# Side-chain swaps in a nanobody against the toxin RelE

The target is the toxin RelE from an unclassified Candidatus Heimdallarchaeota organism.

Target sequence: MVKNHEFEVFLLPIASKELERLPKKIQKQIKDFLKNLNQPLLVSSRKLKGADDTYRVRIGDYRVLYKIYFEENIVVIIKIAHRKHAYK

Starting nanobody, numbered sequentially along the chain: QVQLQESGGGLVQPGGSLRLSCAASGSSISSSNLGWYRQAPGKQREQVATINFIGDTYYADSVKGRFTISRDNAKNTVYLQMNSLKPEDTAVYYCNAKWLADPGIPKTSWGQGTQVTVSS

Here is the predicted structure of the unmutated complex.
């Protein structure tokens, strides 16, 4: 894999707070997934309809929403929510 | 705004060790991507080591195996352990933080730098 195609991953403040409130085991599971987003085109996830380059993936009982900025080579983690609370 | 302050630089003999610290204030670094950079006289500033909010690290080839970056989010601090120091490691070392406050362009903060001099 050519390293010059890697993306830098960032958390929005709200996603960071959401992650910090999770049990440590779940935080690790989500972080292990997030490690793969430096090569986001290799990640299997659901593309959201009607939103540019925005994706959703399920990690256990949680959903992670992220957006890829191809021109800037960054991935932004927008939201981390429990699937039962995603609509509140 | 994140403000960064480096410490731990100084004069050390070749083969010696130093530990640099970078204390952050104003905001938590827990969601920040952090790094150490250095600039020697007459040279461009170069990346030395980085650690992202996940904990993944990267090292320049010139320092691999000798330097270790780490973060302590509870203390709002990032560290650089420098072992087996060489004269070519002589430089001003800068701490750096990148984060997003809003969707869009990441923000960046730099420390003022700390001098490391490796000489007999």
């Amino acid at each position: 894999m050519v390293k010059n195609h890697e993306f830098e991953v960032f958390l929005l403040p709200i996603a960071s707070k959401e992650l910090e409130r999770l049990p440590k085991k779940i935080q690790k599971q989500i972080k292990d997934f997030l490690k793969n987003l430096n090569q986001p085109l290799l990640v299997s996830s659901r593309k959201l309809k009607g939103a540019d380059d925005t994706y959703r993936v399920r990690i256990g009982d949680y959903r992670v929403l992220y957006k890829i900025y191809f021109e800037e080579n960054i991935v932004v983690i927008i939201k981390i929510a429990h699937r039962k609370h995603a609509y509140k | 705004q994140v403000q960064l302050q480096e410490s731990g630089g100084g004069l050390v003999q070749p083969g010696g060790s130093l530990r640099l610290s970078c204390a952050a204030s104003g905001s938590s670094i827990s969601s920040s991507n952090l790094g150490w950079y250095r600039q020697a006289p007459g040279k461009q500033r170069e990346q030395v080591a980085t650690i992202n909010f996940i904990g993944d690290t990267y090292y320049a080839d010139s320092v691999k195996g000798r330097f270790t970056i780490s973060r302590d989010n509870a203390k709002n601090t990032v560290y650089l352990q420098m072992n087996s120091l060489k004269p070519e490691d002589t430089a001003v070392y800068y701490c750096n933080a990148k984060w997003l406050a809003d969707p869009g362009i990441p923000k960046t903060s730099w420390g003022q730098g700390t001098q490391v001099t490796v000489s007999s």

Every structure and every effect on binding described here is computed, and none is measured.

## Step 1: Ser31Gly, Trp99Tyr and Leu100Phe

Were the binder to take on Ser31Gly in CDR1 with Trp99Tyr and Leu100Phe in CDR3, the predicted result would be a loss of binding. Gly31, lacking a side chain, only grazes the target's Leu11, on which serine rests. Position 99 stays marginal to the interface. Phe100 keeps leucine's contacts with target Phe10, Leu12 and Val76 and adds Ile74, but the binder's Pro103 leaves Leu12. The cost cannot be assigned to one swap, and the starting design remains the parent, the best design so far.

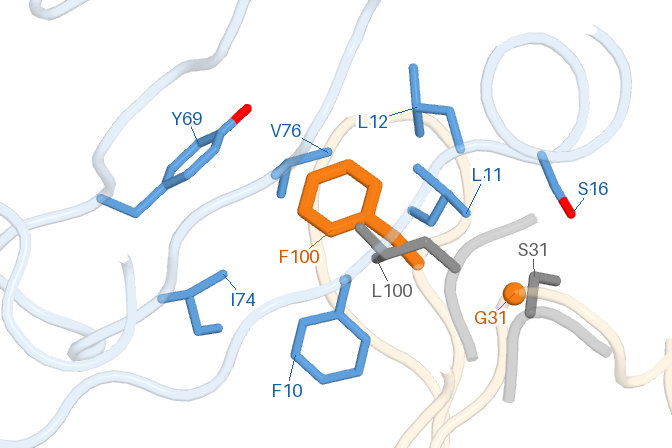
Leu100Phe and Ser31Gly near target Phe10, Leu11, Leu12, Ile74 and Val76, with old side chains gray, new ones orange and target residues blue. Here and below, any dashes link polar atoms that lie close in one sampled model; only those that persist from model to model count as bonds in the text.

## Step 2: Pro106Glu

Predicted affinity after Pro106Glu, in CDR3, stands below that of the parent. Proline lies against the target's Phe10 and Ile74, whereas glutamate reaches only Phe10. Elsewhere, the salt bridge from binder Asp56 to target Lys35 disappears. A carboxylate is costly to strip of water, and these nonpolar neighbors probably offer little in return. Proline stays.

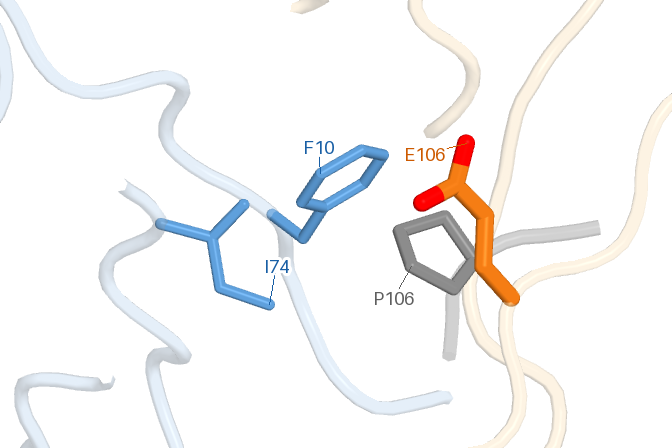
Pro106Glu beside the target's Phe10 and Ile74.

## Step 3: Ile54Ala, Lys98Leu and Pro103Lys

Versus the parent, the variant with Ile54Ala in CDR2 and Lys98Leu and Pro103Lys in CDR3 is predicted to be a far weaker binder. It has no reliable modelled pose, so only the old contacts can be read. In the parent, Ile54 sits against target Lys31, Leu34 and Lys35, Lys98 forms a salt bridge with Glu8 and touches Phe10, and Pro103 covers Leu12. Giving up nonpolar bulk, a charge pair and a rigid loop residue together may be too much. None of the swaps is kept.

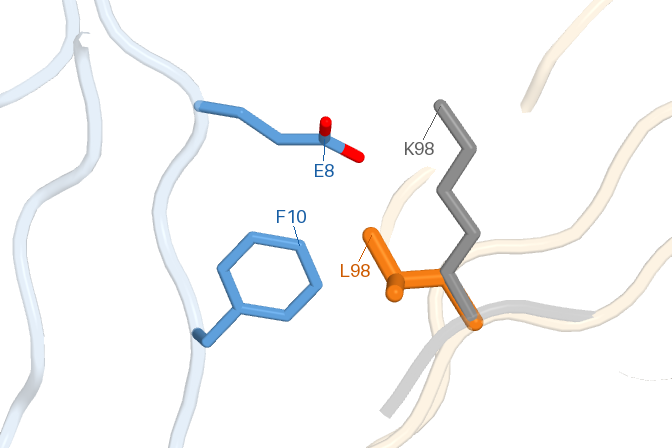
Lys98Leu near target Glu8 and Phe10, with the variant laid onto the parent's pose.

## Step 4: Ile54Leu

For the binder carrying Ile54Leu, the modelled association with the target is favored over that of the parent. Both isomers meet Lys31, Leu34 and Lys35 on a target helix, so the contacts alone do not explain the gain. Leucine branches one carbon farther from the backbone and may fit better among Leu34 and the hydrocarbon stems of the lysines. This variant becomes the parent.

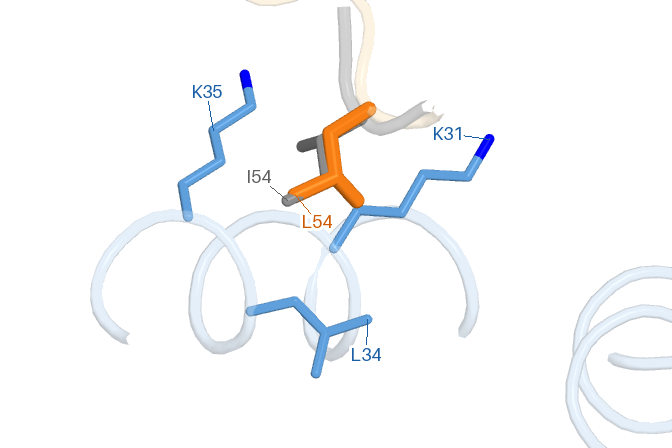
Ile54Leu against the target's Lys31, Leu34 and Lys35.

## Step 5: Pro106Asn

With Pro106Asn, the computed affinity of the binder for the target falls sharply. Like glutamate, asparagine keeps the target's Phe10 and loses Ile74, and the binder's Ser31 also slips off target Leu11. Since a neutral amide does poorly too, the trouble at this position is more likely polarity than charge alone. The swap is dropped.

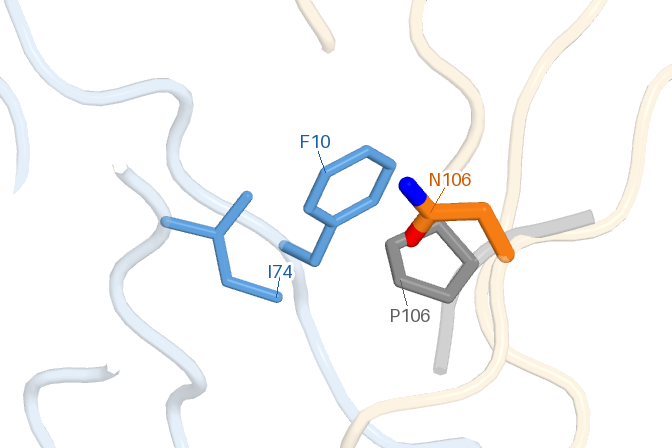
Pro106Asn beside the target's Phe10 and Ile74.

## Step 6: Leu100Lys

For the Leu100Lys variant, the predicted strength of binding persists at about the parent's level. Lysine retains leucine's contacts with target Phe10, Leu12 and Val76 and extends to Ile74. Its methylene chain can plausibly stand in for leucine while the charged tip stays in water. The added reach brings no clear benefit, and the parent keeps Leu100.

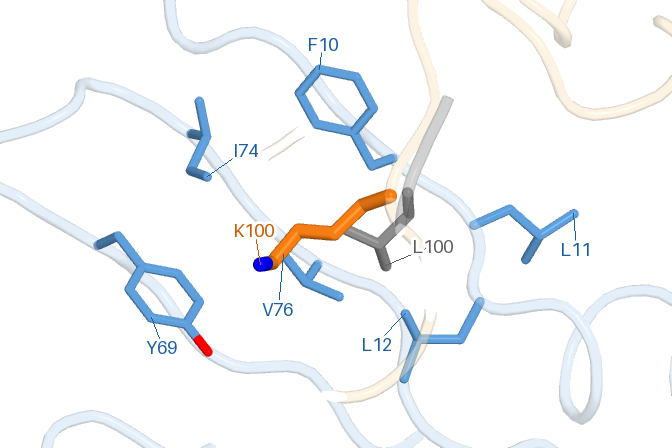
Leu100Lys among target residues including Phe10, Leu12, Ile74 and Val76.

## Step 7: Asp56Gln, Lys98Arg and Pro106Leu

Were the binder to take on Asp56Gln in CDR2 with Lys98Arg and Pro106Leu in CDR3, the expected result would be an improvement in binding. Gln56 still leans on the target's Lys35, trading the salt bridge for a hydrogen bond to that residue's backbone. Arg98 preserves the salt bridge to target Glu8 and the contact with Phe10, and its flat guanidinium group may suit both a carboxylate and an aromatic ring.

Leu106 touches Phe10 but not Ile74, which suggests that losing Ile74 is not the whole reason the polar swaps there fare badly. In CDR1, Ser30 gives up its hydrogen bond to target Glu20 and Ser31 its contact with Leu11. No swap can be credited alone, and all three pass into the new parent.

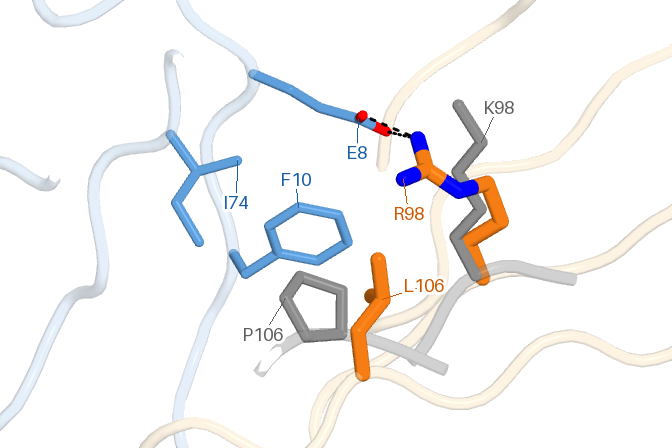
Lys98Arg and Pro106Leu with the target's Glu8, Phe10 and Ile74.

## Step 8: Ser30Ile

Predicted affinity after Ser30Ile stands about level with that of the parent. Serine now only brushes the target's Glu20, while isoleucine settles against it, and the binder's Ser31 regains target Leu11. Nonpolar contact with a charged residue is probably worth little here. Ser30 is retained.

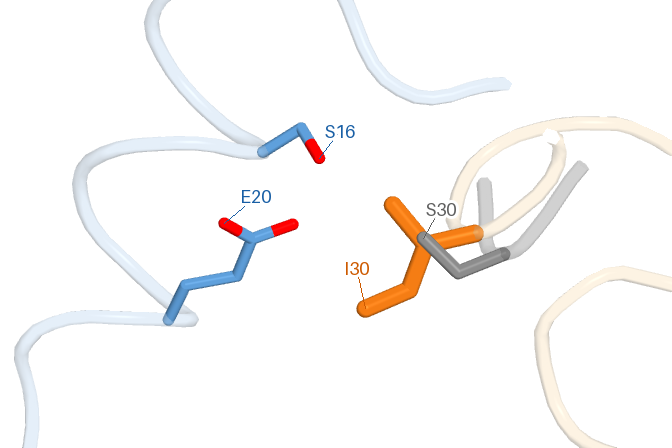
Ser30Ile near the target's Ser16 and Glu20.

## Step 9: Leu100Asn

Versus the parent, the Leu100Asn variant is predicted to be about an equally good binder. Asparagine holds target Phe10 and Val76 but loses Leu12, and binder Gln56 loses its backbone hydrogen bond to Lys35. Meanwhile, binder Ser31 meets target Leu11, binder Asn33 meets Phe10, and the backbone of binder Gly104 hydrogen-bonds to target Tyr69. These changes may offset one another. Position 100 appears tolerant despite its nonpolar surroundings, and the parent is unchanged.

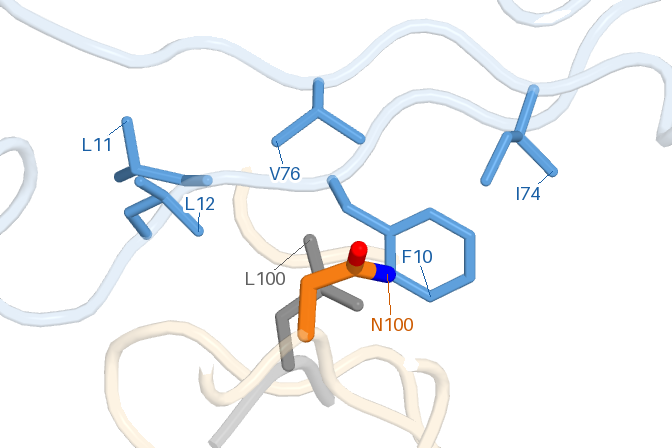
Leu100Asn among target residues including Phe10, Leu12 and Val76.

## Step 10: Arg98Ile

For the binder carrying Arg98Ile, the computed association with the target is disfavored relative to the parent. Isoleucine still touches the target's Phe10 but cannot form a salt bridge with Glu8. No other contact changes, making this the cleanest evidence that the charge pair matters. Arginine stays.

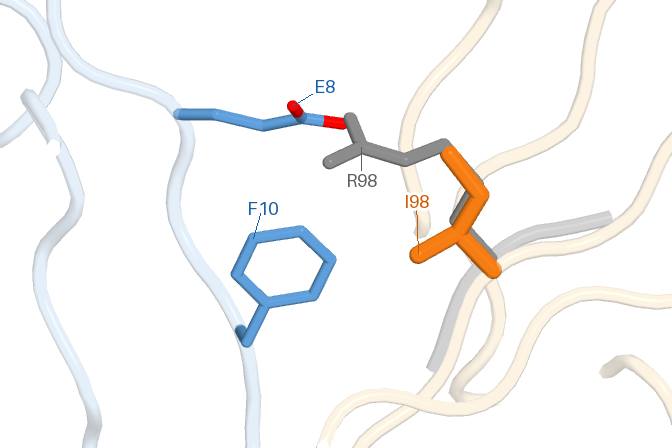
Arg98Ile facing the target's Glu8 and Phe10.

## Step 11: Leu54Ser, Tyr58Leu and Arg98Met

With Leu54Ser and Tyr58Leu in CDR2 and Arg98Met in CDR3, the predicted affinity falls steeply. The small, polar Ser54 keeps only target Lys31, letting go of Leu34 and Lys35. Met98 retains Phe10 without the salt bridge to Glu8, and neither residue at position 58 makes steady contact. Binder Ser30 regains its hydrogen bond to target Glu20 and Asn33 touches Phe10, evidently without compensating. The losses at 54 and 98 probably both contribute, and the variant is discarded.

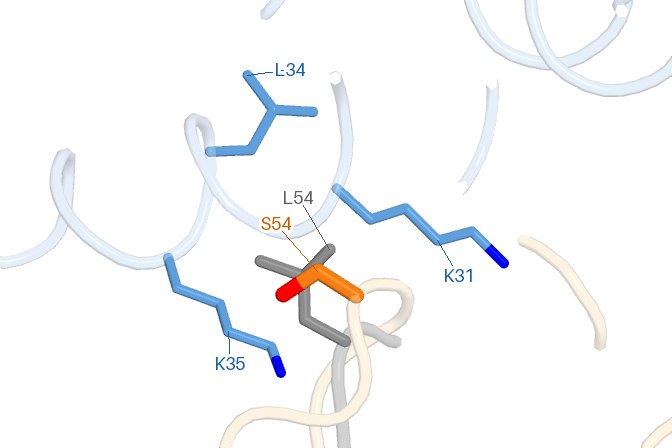
Leu54Ser near the target's Lys31, Leu34 and Lys35.

## Step 12: Phe53Tyr

For the Phe53Tyr variant, the modelled strength of binding shrinks greatly. Phe53, in CDR2, nestles between target strand residues Val9, Phe10 and Leu11 and the helical Leu34. Tyrosine keeps only Leu11, and the whole pose shifts, with binder Leu100 leaving target Leu12 and Asn33 meeting Phe10. The added hydroxyl seems to find neither room nor a polar partner in this site. The parent keeps phenylalanine.

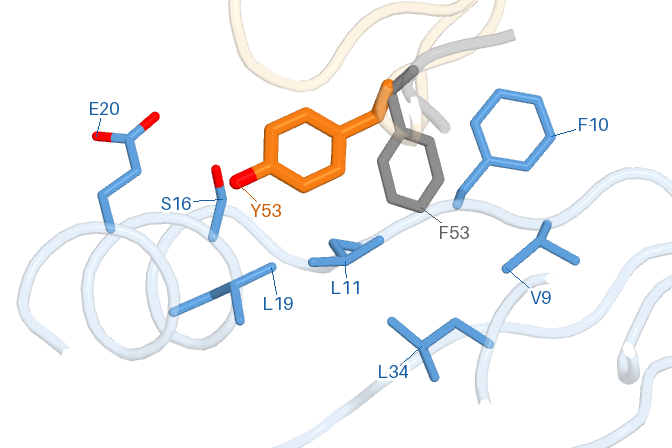
Phe53Tyr among target residues including Val9, Phe10, Leu11 and Leu34.

## Step 13: Ser30Met, Arg98Glu and Asp102Gln

Were the binder to take on Ser30Met in CDR1 with Arg98Glu and Asp102Gln in CDR3, the predicted result would be a large loss of binding. Glu98 puts a negative charge close to the target's Glu8, replacing attraction with repulsion, and no longer rests on Phe10. Met30 lies against target Glu20 and Ser31 regains Leu11, much as in step 8. Position 102 only skims target Leu12 either way. The charge reversal is the likeliest cause, though it is not tested alone. The parent stands.

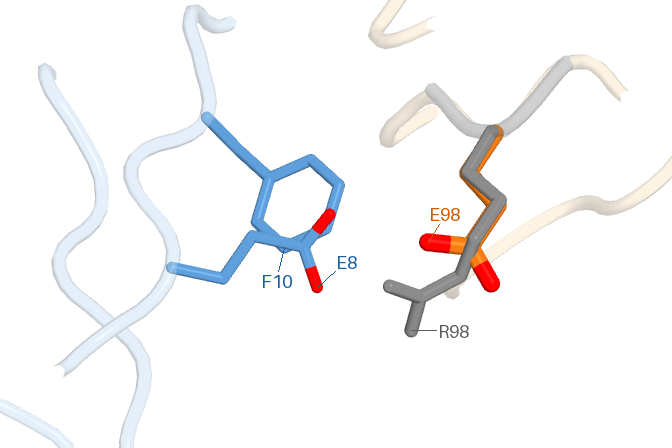
Arg98Glu facing the target's Glu8 and Phe10.

## Step 14: Phe53Ile

Computed affinity after Phe53Ile stands far below that of the parent. Isoleucine keeps target Leu11 but loses Val9, Phe10 and Leu34. The neighboring binder residue Leu54 comes away from target Lys31, although Asn33 picks up Phe10. Nonpolar character alone is apparently insufficient. Taken with the tyrosine result, this suggests a site that needs the length and flat shape of an unsubstituted phenyl ring. Phe53 stays.

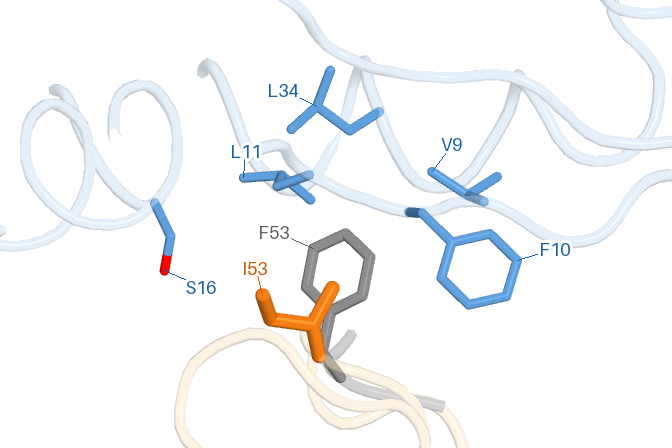
Phe53Ile among target residues including Val9, Phe10, Leu11 and Leu34.

## Step 15: Arg98Trp, Ala101Thr and Leu106Ile

Versus the parent, the variant with Arg98Trp, Ala101Thr and Leu106Ile, all in CDR3, is predicted to be the weaker binder. Trp98 lies against target Glu8 and Phe10 and hydrogen-bonds to Glu8, but has no charge for a salt bridge. Thr101, like alanine, hardly reaches target Pro13, and Ile106 keeps the Phe10 contact. Binder Ser30 recovers its hydrogen bond to target Glu20. A neutral donor at 98 may be an incomplete substitute for arginine, though the other swaps could contribute. None is carried forward.

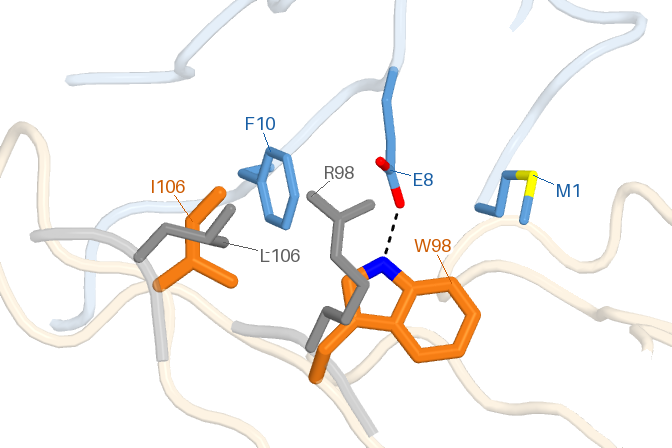
Arg98Trp and Leu106Ile with the target's Met1, Glu8 and Phe10.

## Step 16: Tyr58Met

For the binder carrying Tyr58Met, the predicted association with the target is roughly on par with that of the parent. Tyrosine makes no lasting contact, and methionine only brushes Met1 and Val2 at the target's N-terminus. The position seems too peripheral to matter much, and Tyr58 is retained.

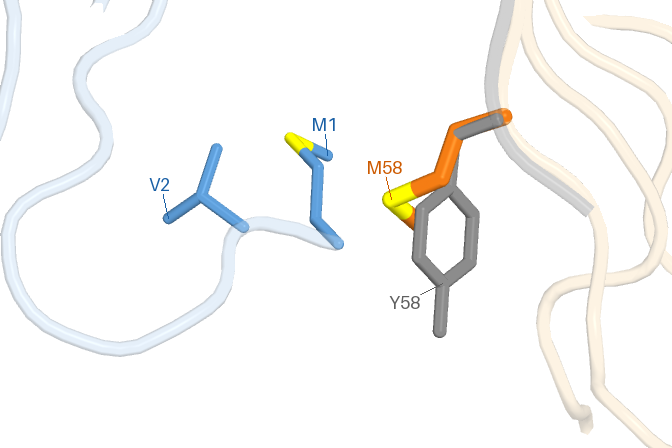
Tyr58Met near the target's Met1 and Val2.

## The resulting design

The best design overall is the parent from step 7, carrying Ile54Leu, Asp56Gln, Lys98Arg and Pro106Leu. It is predicted to bind better than the starting nanobody, with a confidently modelled interface.

Final sequence: QVQLQESGGGLVQPGGSLRLSCAASGSSISSSNLGWYRQAPGKQREQVATINFLGQTYYADSVKGRFTISRDNAKNTVYLQMNSLKPEDTAVYYCNARWLADPGILKTSWGQGTQVTVSS

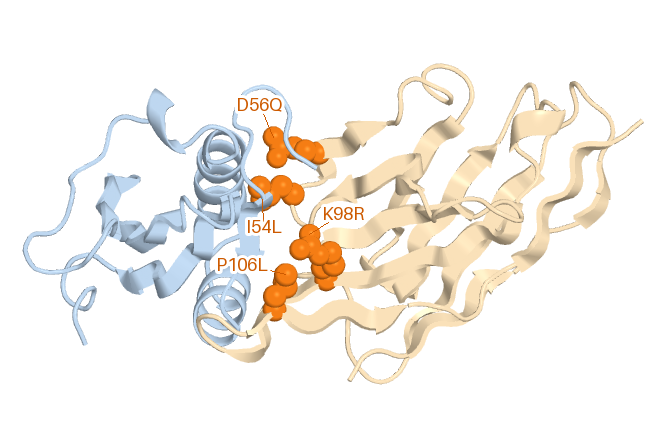
The final complex, with the target pale blue, the binder pale orange and the side chains that differ from the start as orange spheres.

## What this target wants from a binder

The predictions favor a binder that covers the target's strand from Glu8 to Leu11 and the helix face bearing Lys31, Leu34 and Lys35. Binder position 53 links these surfaces and is best left as phenylalanine, since both tyrosine and isoleucine are very costly. At 54, leucine is preferred to isoleucine, and small residues appear only in variants predicted to be far weaker.

At binder position 98, the predictions favor a long, positive side chain, arginine or lysine, that pairs with target Glu8 while lying against Phe10. Neutral residues and especially a negative one are best avoided. Position 106, also against Phe10, suits nonpolar proline or leucine rather than glutamate or asparagine.

In supporting roles, binder Asn33 hydrogen-bonds to target Glu8 and the Val9 backbone, Pro103 covers Leu12, and framework Gln47 touches Met1, though none is tested alone. Glutamine at 56 can serve at target Lys35 without a salt bridge. Binder position 100 accepts leucine, lysine or asparagine, and the single swaps at 30 and 58 change little. Extra contact at these tolerant positions brings no clear predicted gain, so the priority is the fit at 53 and 54, the charge at 98 and a nonpolar residue at 106.